# Reading a Nanobody Interface on a Tail Assembly Chaperone

The target is a tail assembly chaperone, or perhaps one domain of it. The site mixes three kinds of chemistry. Greasy and aromatic residues (F47, I57, Y75) sit among acids (D48, E51, E62, D70) and two arginines (R40, R43). A binder has to cover the apolar patches while placing its charges and hydrogen bonds where the target can answer them. No laboratory measurements were made: the structures and the effects on binding are all computed predictions.

Target sequence: MSSKSIEDRKAALFARTSTPVLLQSAATLEALSSPTADQRMVRAWTFDEIERRVGKITLDEEPEFERVYDETDSYLAALVALRPQLAK

The binder is a nanobody, a single antibody domain that binds mainly through three loops, CDR1, CDR2 and CDR3. Residues in both proteins are numbered sequentially along the chains shown, not by an antibody scheme.

Starting binder: QVQLQESGGGLVQAGDSLRLSCAASGRFSSSYGMGWFRQAPGKEREFVAASDYKTFYADSVKGRFTISRNNAKNTVYLQMNSLKPEDTAVYYCVAAFWWSLGHSDPTRPFMYWGQGTQVTVSS

In the starting model, CDR3 supplies F97 and W98 to the greasy surface, S100 to D48 and R108 to E51. Y53 in CDR2 lies against R40, M41 and A44, while R27 in CDR1 pairs with D70. Each round below changes the running best, meaning the best design so far.

## CDR1 and the far end of CDR3

Round 1 combines Y32K+T107N+P109A. In CDR1, the binder's Y32 hydrogen-bonds to Y69 and, through its backbone, to R40. In CDR3, T107 only grazes L59, and P109 packs against I57 and E62. Predicted affinity increases, and all three mutations are carried forward. K32 now makes only light contact with R40 and Y69, but N107 and A109 form backbone-to-backbone hydrogen bonds with L59 and I57, and A109 keeps its packing. Elsewhere, D52 gains a salt bridge with R43 and Q1 loses its hydrogen bond to D70. Replacing proline may free the loop to pair this way, though the three changes cannot be separated.

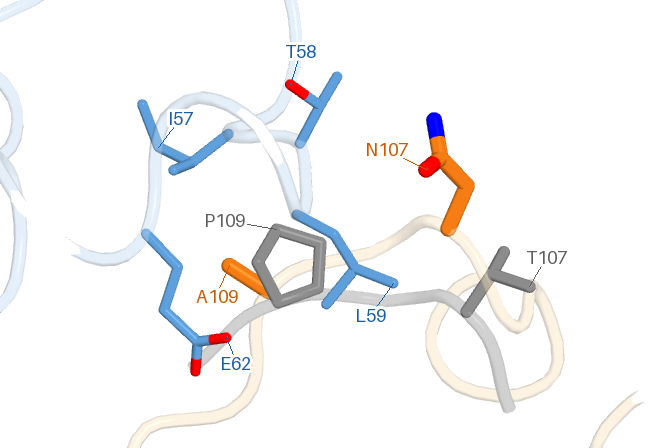
P109A and T107N beside the target's I57, T58, L59 and E62, with old side chains gray, new ones orange and target residues blue. In every panel, a dashed line is a polar contact in that particular model; the text follows the consensus of the predictions, so the two can differ.

Round 2 tries F97L+N107E+A109D, all in CDR3. F97 packs against E30, R43, F47 and Y75, and its backbone hydrogen-bonds to R43. N107 and A109 hold the backbone pairings just described. This variant is a far poorer predicted binder, so the running best is unchanged. The model finds no reliable placement for it, which leaves no new contacts to interpret. One plausible problem is the negative charge of D109, introduced where A109 had packed against the acid E62.

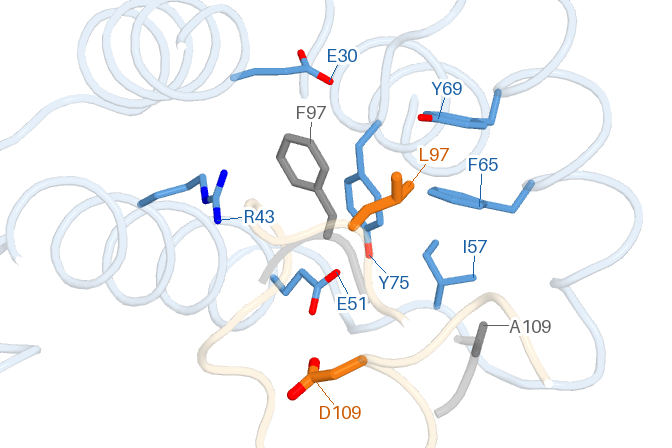
F97L and A109D, laid onto the earlier design's pose, near the target's E30, R43, E51, I57, F65, Y69 and Y75.

Round 3 makes a single mutation, F110L. F110, also in CDR3, does little more than brush E62 and E66. The predicted effect is strongly positive, and L110 joins the running best. The leucine packs against I57, F65 and Y75, and its backbone hydrogen-bonds to E62. Around it, F97 gains packing on F65 but leaves E30, and R27 packs against D70 and hydrogen-bonds to its backbone. S30 loses its backbone hydrogen bond to R40, and D52 its salt bridge with R43. Leucine, smaller than phenylalanine but still greasy, probably fits this apolar patch better.

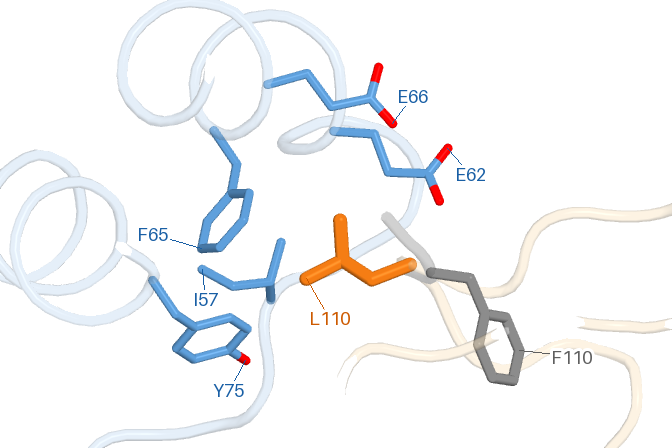
F110L beside the target's I57, E62, F65, E66 and Y75.

## CDR2 and its neighbors

Round 4 joins D52E+Y53I in CDR2 to L110D in CDR3. D52 now touches R40 only lightly, Y53 packs against R40, M41 and A44, and L110 has the greasy contacts it has just gained. The combination is expected to reduce affinity greatly, and it is set aside. The binder adopts a different pose: E52 skims R43, I53 has no lasting contact, and D110 sits near E51, an acid like itself. A charged side chain in place of greasy L110 is a likely part of the trouble.

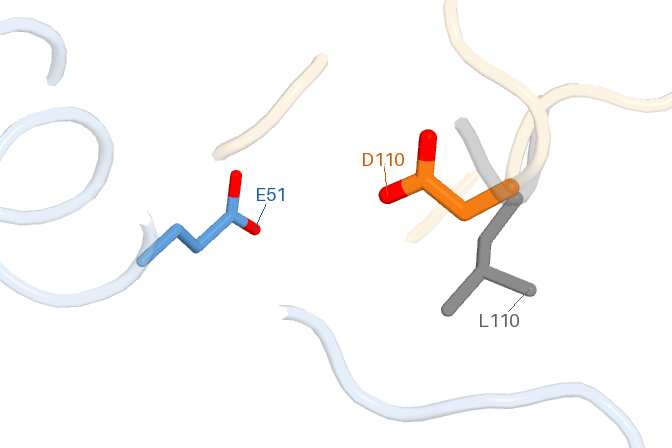
L110D near the target's E51, with the old binder laid onto the new pose.

Round 5 tests S31Y+D52N+L101P, one mutation in each CDR. S31 reaches R43 with a backbone hydrogen bond, D52 lightly touches R40, and L101 does the same to S3. Predicted affinity decreases sharply, and the running best stands. With no dependable pose, the contacts cannot show which mutation matters. D52N does remove a negative charge near R40, which may contribute.

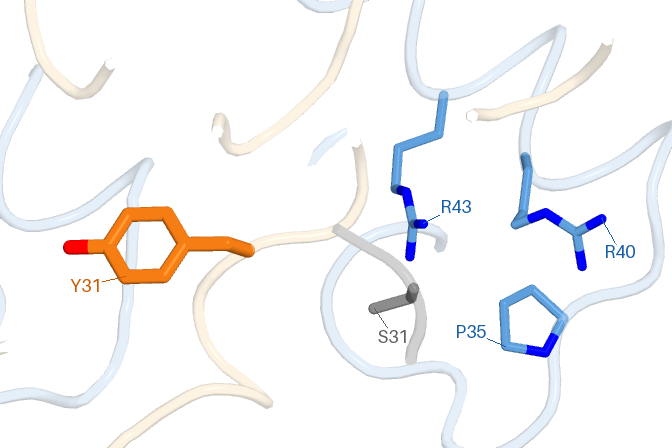
S31Y, laid onto the earlier design's pose, near the target's P35, R40 and R43.

Round 6 pairs two reversions, K32Y and A109P, with a new change: K32Y+A109P+L110G. K32 makes slight contact with Y69, A109 packs against T58, L59 and E62, and L110 covers I57, F65 and Y75. The result is a much poorer predicted binder, and nothing is carried forward. Again the model offers no trustworthy pose. Glycine has no side chain with which to replace leucine's apolar contacts, a probable cost, but the reversions could matter too.

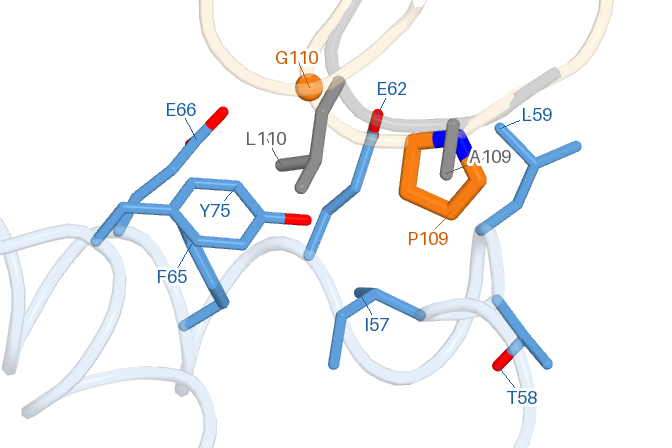
A109P and L110G, laid onto the earlier design's pose, near the target's I57, T58, L59, E62, F65, E66 and Y75.

## Charge and aromatic contacts across the loops

Round 7 brings together S31D+F97Y+R108N. S31 has its backbone bond to R43, and F97 packs against F65, Y69 and Y75. R108 forms a salt bridge with E51, although it also lies near the like-charged K56. The predicted effect is strongly negative, so the running best remains. D31 gains a salt bridge with R43 and shifts its backbone bond to R40, while Y97 keeps all three aromatic neighbors. N108, however, has no steady contact, and both A109's packing on E62 and L110's backbone bond to E62 disappear. Neutral asparagine cannot replace arginine's salt bridge, which may explain part of the loss.

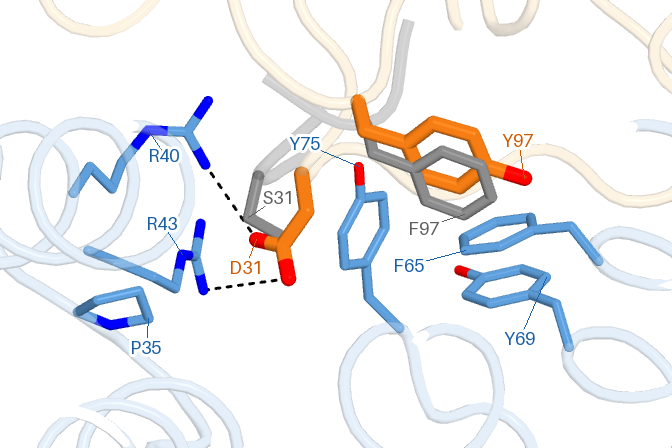
F97Y and S31D near the target's P35, R40, R43, F65, Y69 and Y75.

Round 8 isolates CDR2 position 52 with D52K. The aspartate touches R40 only lightly. Even so, the lysine variant is expected to bind far less well, and D52 stays. No reliable pose emerges, but a positive charge placed near R40 would probably be repelled.

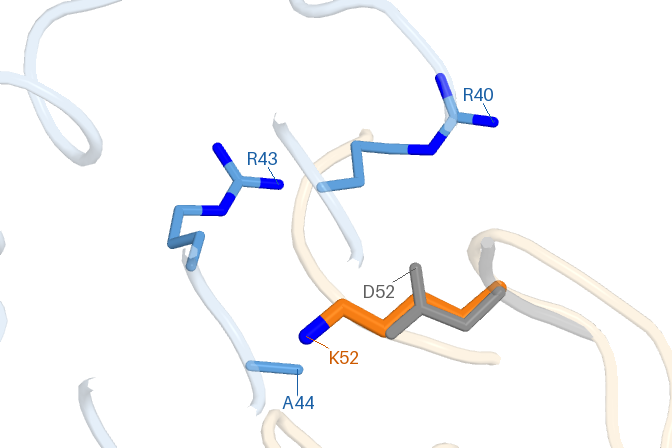
D52K, laid onto the earlier design's pose, near the target's R40, R43 and A44.

Round 9 spans all three loops with K32Y+Y53E+Y112K. K32 lightly meets Y69, Y53 rests on R40, M41 and A44, and Y112 in CDR3 both packs against E66 and hydrogen-bonds to it. Predicted affinity falls steeply, and the running best is kept. The pose shifts. E53 forms a salt bridge with R40, K112 forms salt bridges with E62 and E66, and Y32 just reaches E66. W98 packs on R43 and H103 on M41, but W98 and S100 both lose their hydrogen bonds to D48. The added charge pairs apparently do not make up for what is lost.

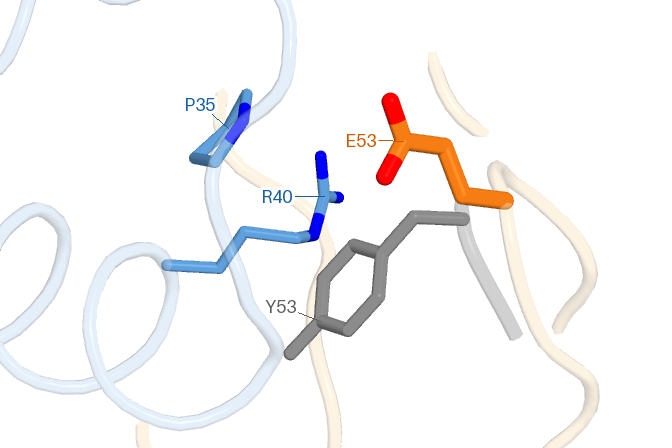
Y53E near the target's P35 and R40, with the old binder laid onto the new pose.

Round 10 tries Y53H+S100E+L110I. Y53 has the CDR2 packing already described, S100 hydrogen-bonds to D48, and L110 fills its apolar patch. This is a far poorer predicted binder, and the running best holds. Without a dependable pose, the three effects cannot be untangled. Placing the acid E100 near the acid D48 is one likely source of repulsion.

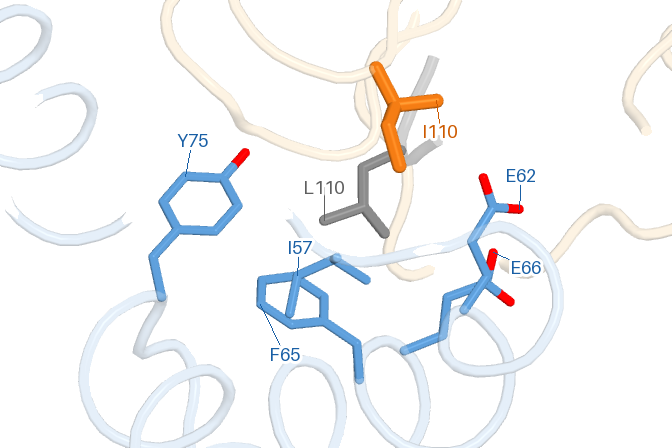
L110I near the target's I57, E62, F65, E66 and Y75.

## The center of CDR3

Round 11 makes the single change W99D. W99 has only slight contact with A44. Its replacement is nevertheless expected to reduce affinity greatly, and W99 is retained. D99 forms salt bridges with R40 and R43, and K32 now packs against Y69. Meanwhile, S100 loses its bond to D48 and A109 its packing on L59 and E62. These losses may outweigh the new charge pairs, but the contacts do not fully account for so large a drop.

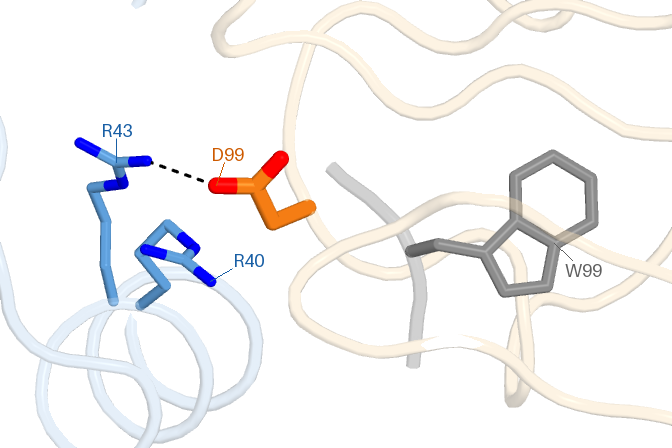
W99D near the target's R40 and R43, with the old binder laid onto the new pose.

Round 12 tests S100H alone, at the serine that hydrogen-bonds to D48. Predicted affinity drops sharply, and the serine stays. H100 keeps the hydrogen bond and even adds packing on D48, so the listed contacts do not explain the result. Histidine's greater bulk may be poorly tolerated here.

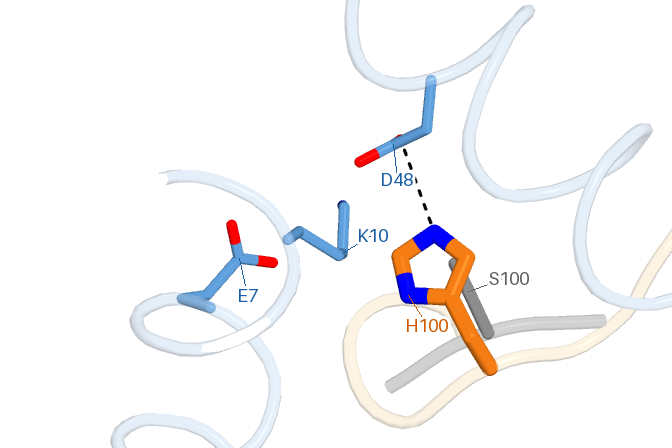
S100H near the target's E7, K10 and D48.

Round 13 alters F97P+W98G+A109P. F97 packs against F65, Y69 and Y75. W98 covers A44, F47, E51 and Y75 and hydrogen-bonds to D48, while A109 packs against T58, L59 and E62. The predicted effect is strongly negative, leaving the running best in place. No pose is reliable enough to read, but removing two large aromatic side chains probably strips away much of the apolar cover.

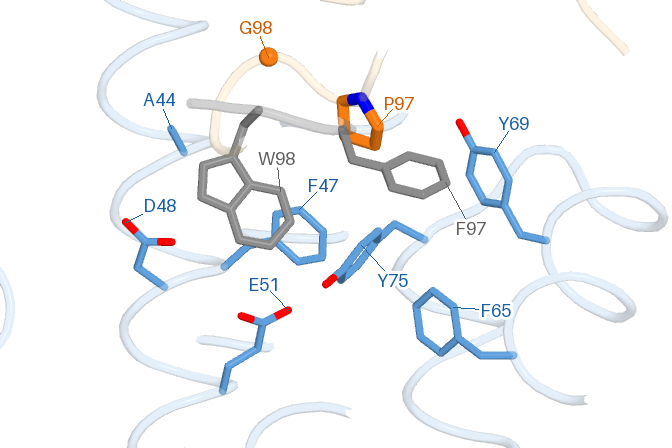
W98G and F97P near the target's A44, F47, D48, E51, F65, Y69 and Y75.

Round 14 examines position 97 alone with F97D, replacing the phenylalanine that sits among F65, Y69 and Y75. The variant is a far poorer predicted binder, and F97 remains. D97 packs against Y69 and hydrogen-bonds to it, but contact with F65 and Y75 is gone. A small, charged side chain is likely a poor substitute for a greasy aromatic one here.

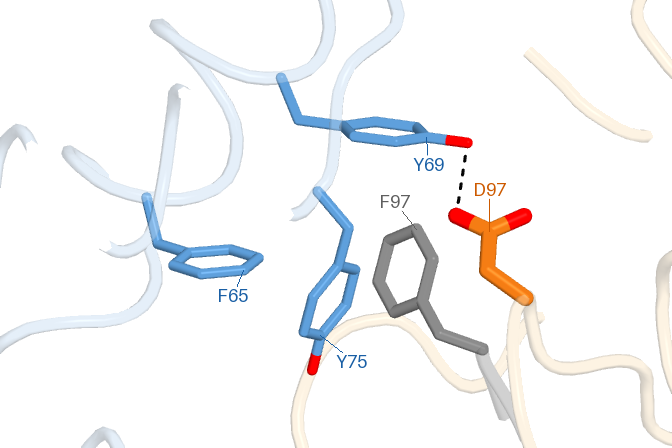
F97D near the target's F65, Y69 and Y75.

Round 15 combines the conservative-looking Y53F+W98F+A109G. Y53 packs against R40, M41 and A44, W98 has its broad contacts and its bond to D48, and A109 packs against T58, L59 and E62. Predicted affinity again decreases greatly, and the trio is dropped. F53 keeps all its neighbors, whereas F98 retains only Y75. G109 has a backbone pairing with I57 but no packing. W99 moves onto R43, A44 and F47, and R27 loses its hydrogen bond to the backbone of D70. Phenylalanine, smaller than tryptophan and without its polar group, probably cannot do W98's work.

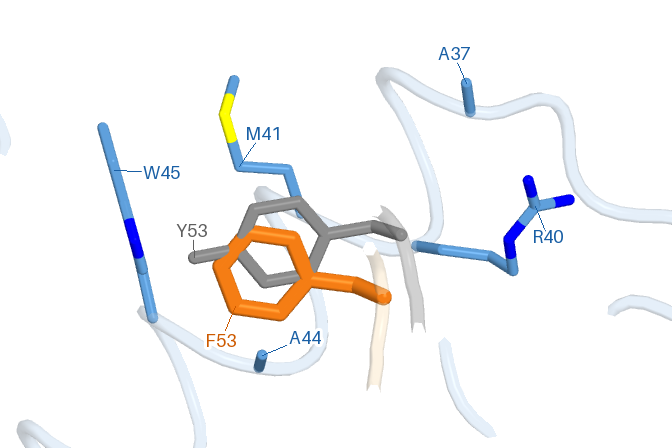
Y53F near the target's A37, R40, M41, A44 and W45.

Round 16 returns to position 110 with L110Y. L110 packs against I57, F65 and Y75 and holds its backbone bond to E62. The tyrosine is expected to weaken binding greatly, so leucine stays. Y110 keeps the backbone bond and packs on F65 and E66, but gives up I57 and Y75. S30's backbone bond to R40 and D52's salt bridge with R43 return, while Y112 loses its contacts with E66 and R27 its packing on D70. Tyrosine's extra size and polarity probably suit this patch poorly.

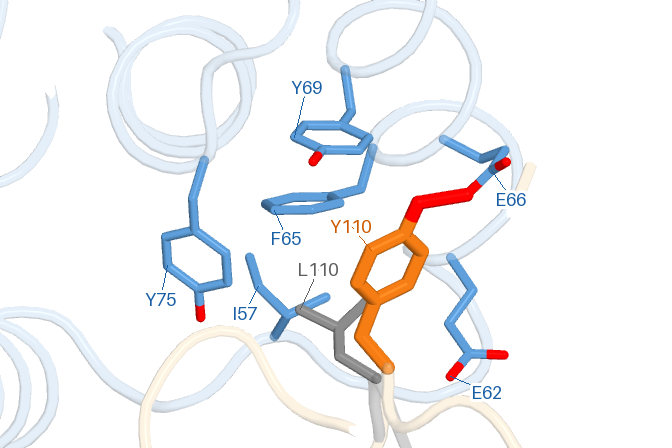
L110Y near the target's I57, E62, F65, E66, Y69 and Y75.

## The complete interface

The overall best is the design from round 3, carrying Y32K+T107N+P109A+F110L. Its predicted affinity is far better than the starting binder's, and its modelled interface is held with moderate confidence.

Final binder: QVQLQESGGGLVQAGDSLRLSCAASGRFSSSKGMGWFRQAPGKEREFVAASDYKTFYADSVKGRFTISRNNAKNTVYLQMNSLKPEDTAVYYCVAAFWWSLGHSDPNRALMYWGQGTQVTVSS

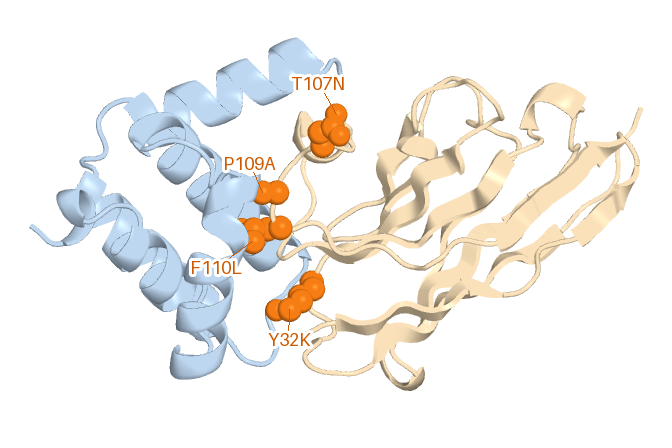
The whole final complex, with the target pale blue, the binder pale orange and the side chains that differ from the start shown as orange spheres.

## What this target wants from a binder

The predictions favor a greasy, well-fitted CDR3 framed by a few well-placed polar contacts. The clearest lesson is at position 110, where leucine is favored over both phenylalanine and tyrosine in single changes. Isoleucine, glycine and aspartate also fare badly there, but only alongside other mutations. Position 97 favors a large, greasy aromatic: aspartate fails alone, while leucine, proline and tyrosine appear only in losing combinations. Tryptophan seems best kept at 98, though its replacements were never tested alone.

Polar positions need equal care. Serine at 100 is favored over histidine, and aspartate at 52 over lysine. Tryptophan at 99 is favored over aspartate, even though the aspartate gains salt bridges. R108 facing E51, Y112 facing E66 and Y53 over R40, M41 and A44 look worth keeping, with less certainty because their changes came in groups. R27, beside D70 and D73, was never varied. Small alanine at 109 belongs to the best design, but its own share is unresolved, as are those of K32 and N107.

What to avoid is charge in the apolar patch around F65 and Y75, positive charge near R40, and lost aromatic cover. A new salt bridge or a preserved hydrogen bond does not by itself predict a better binder.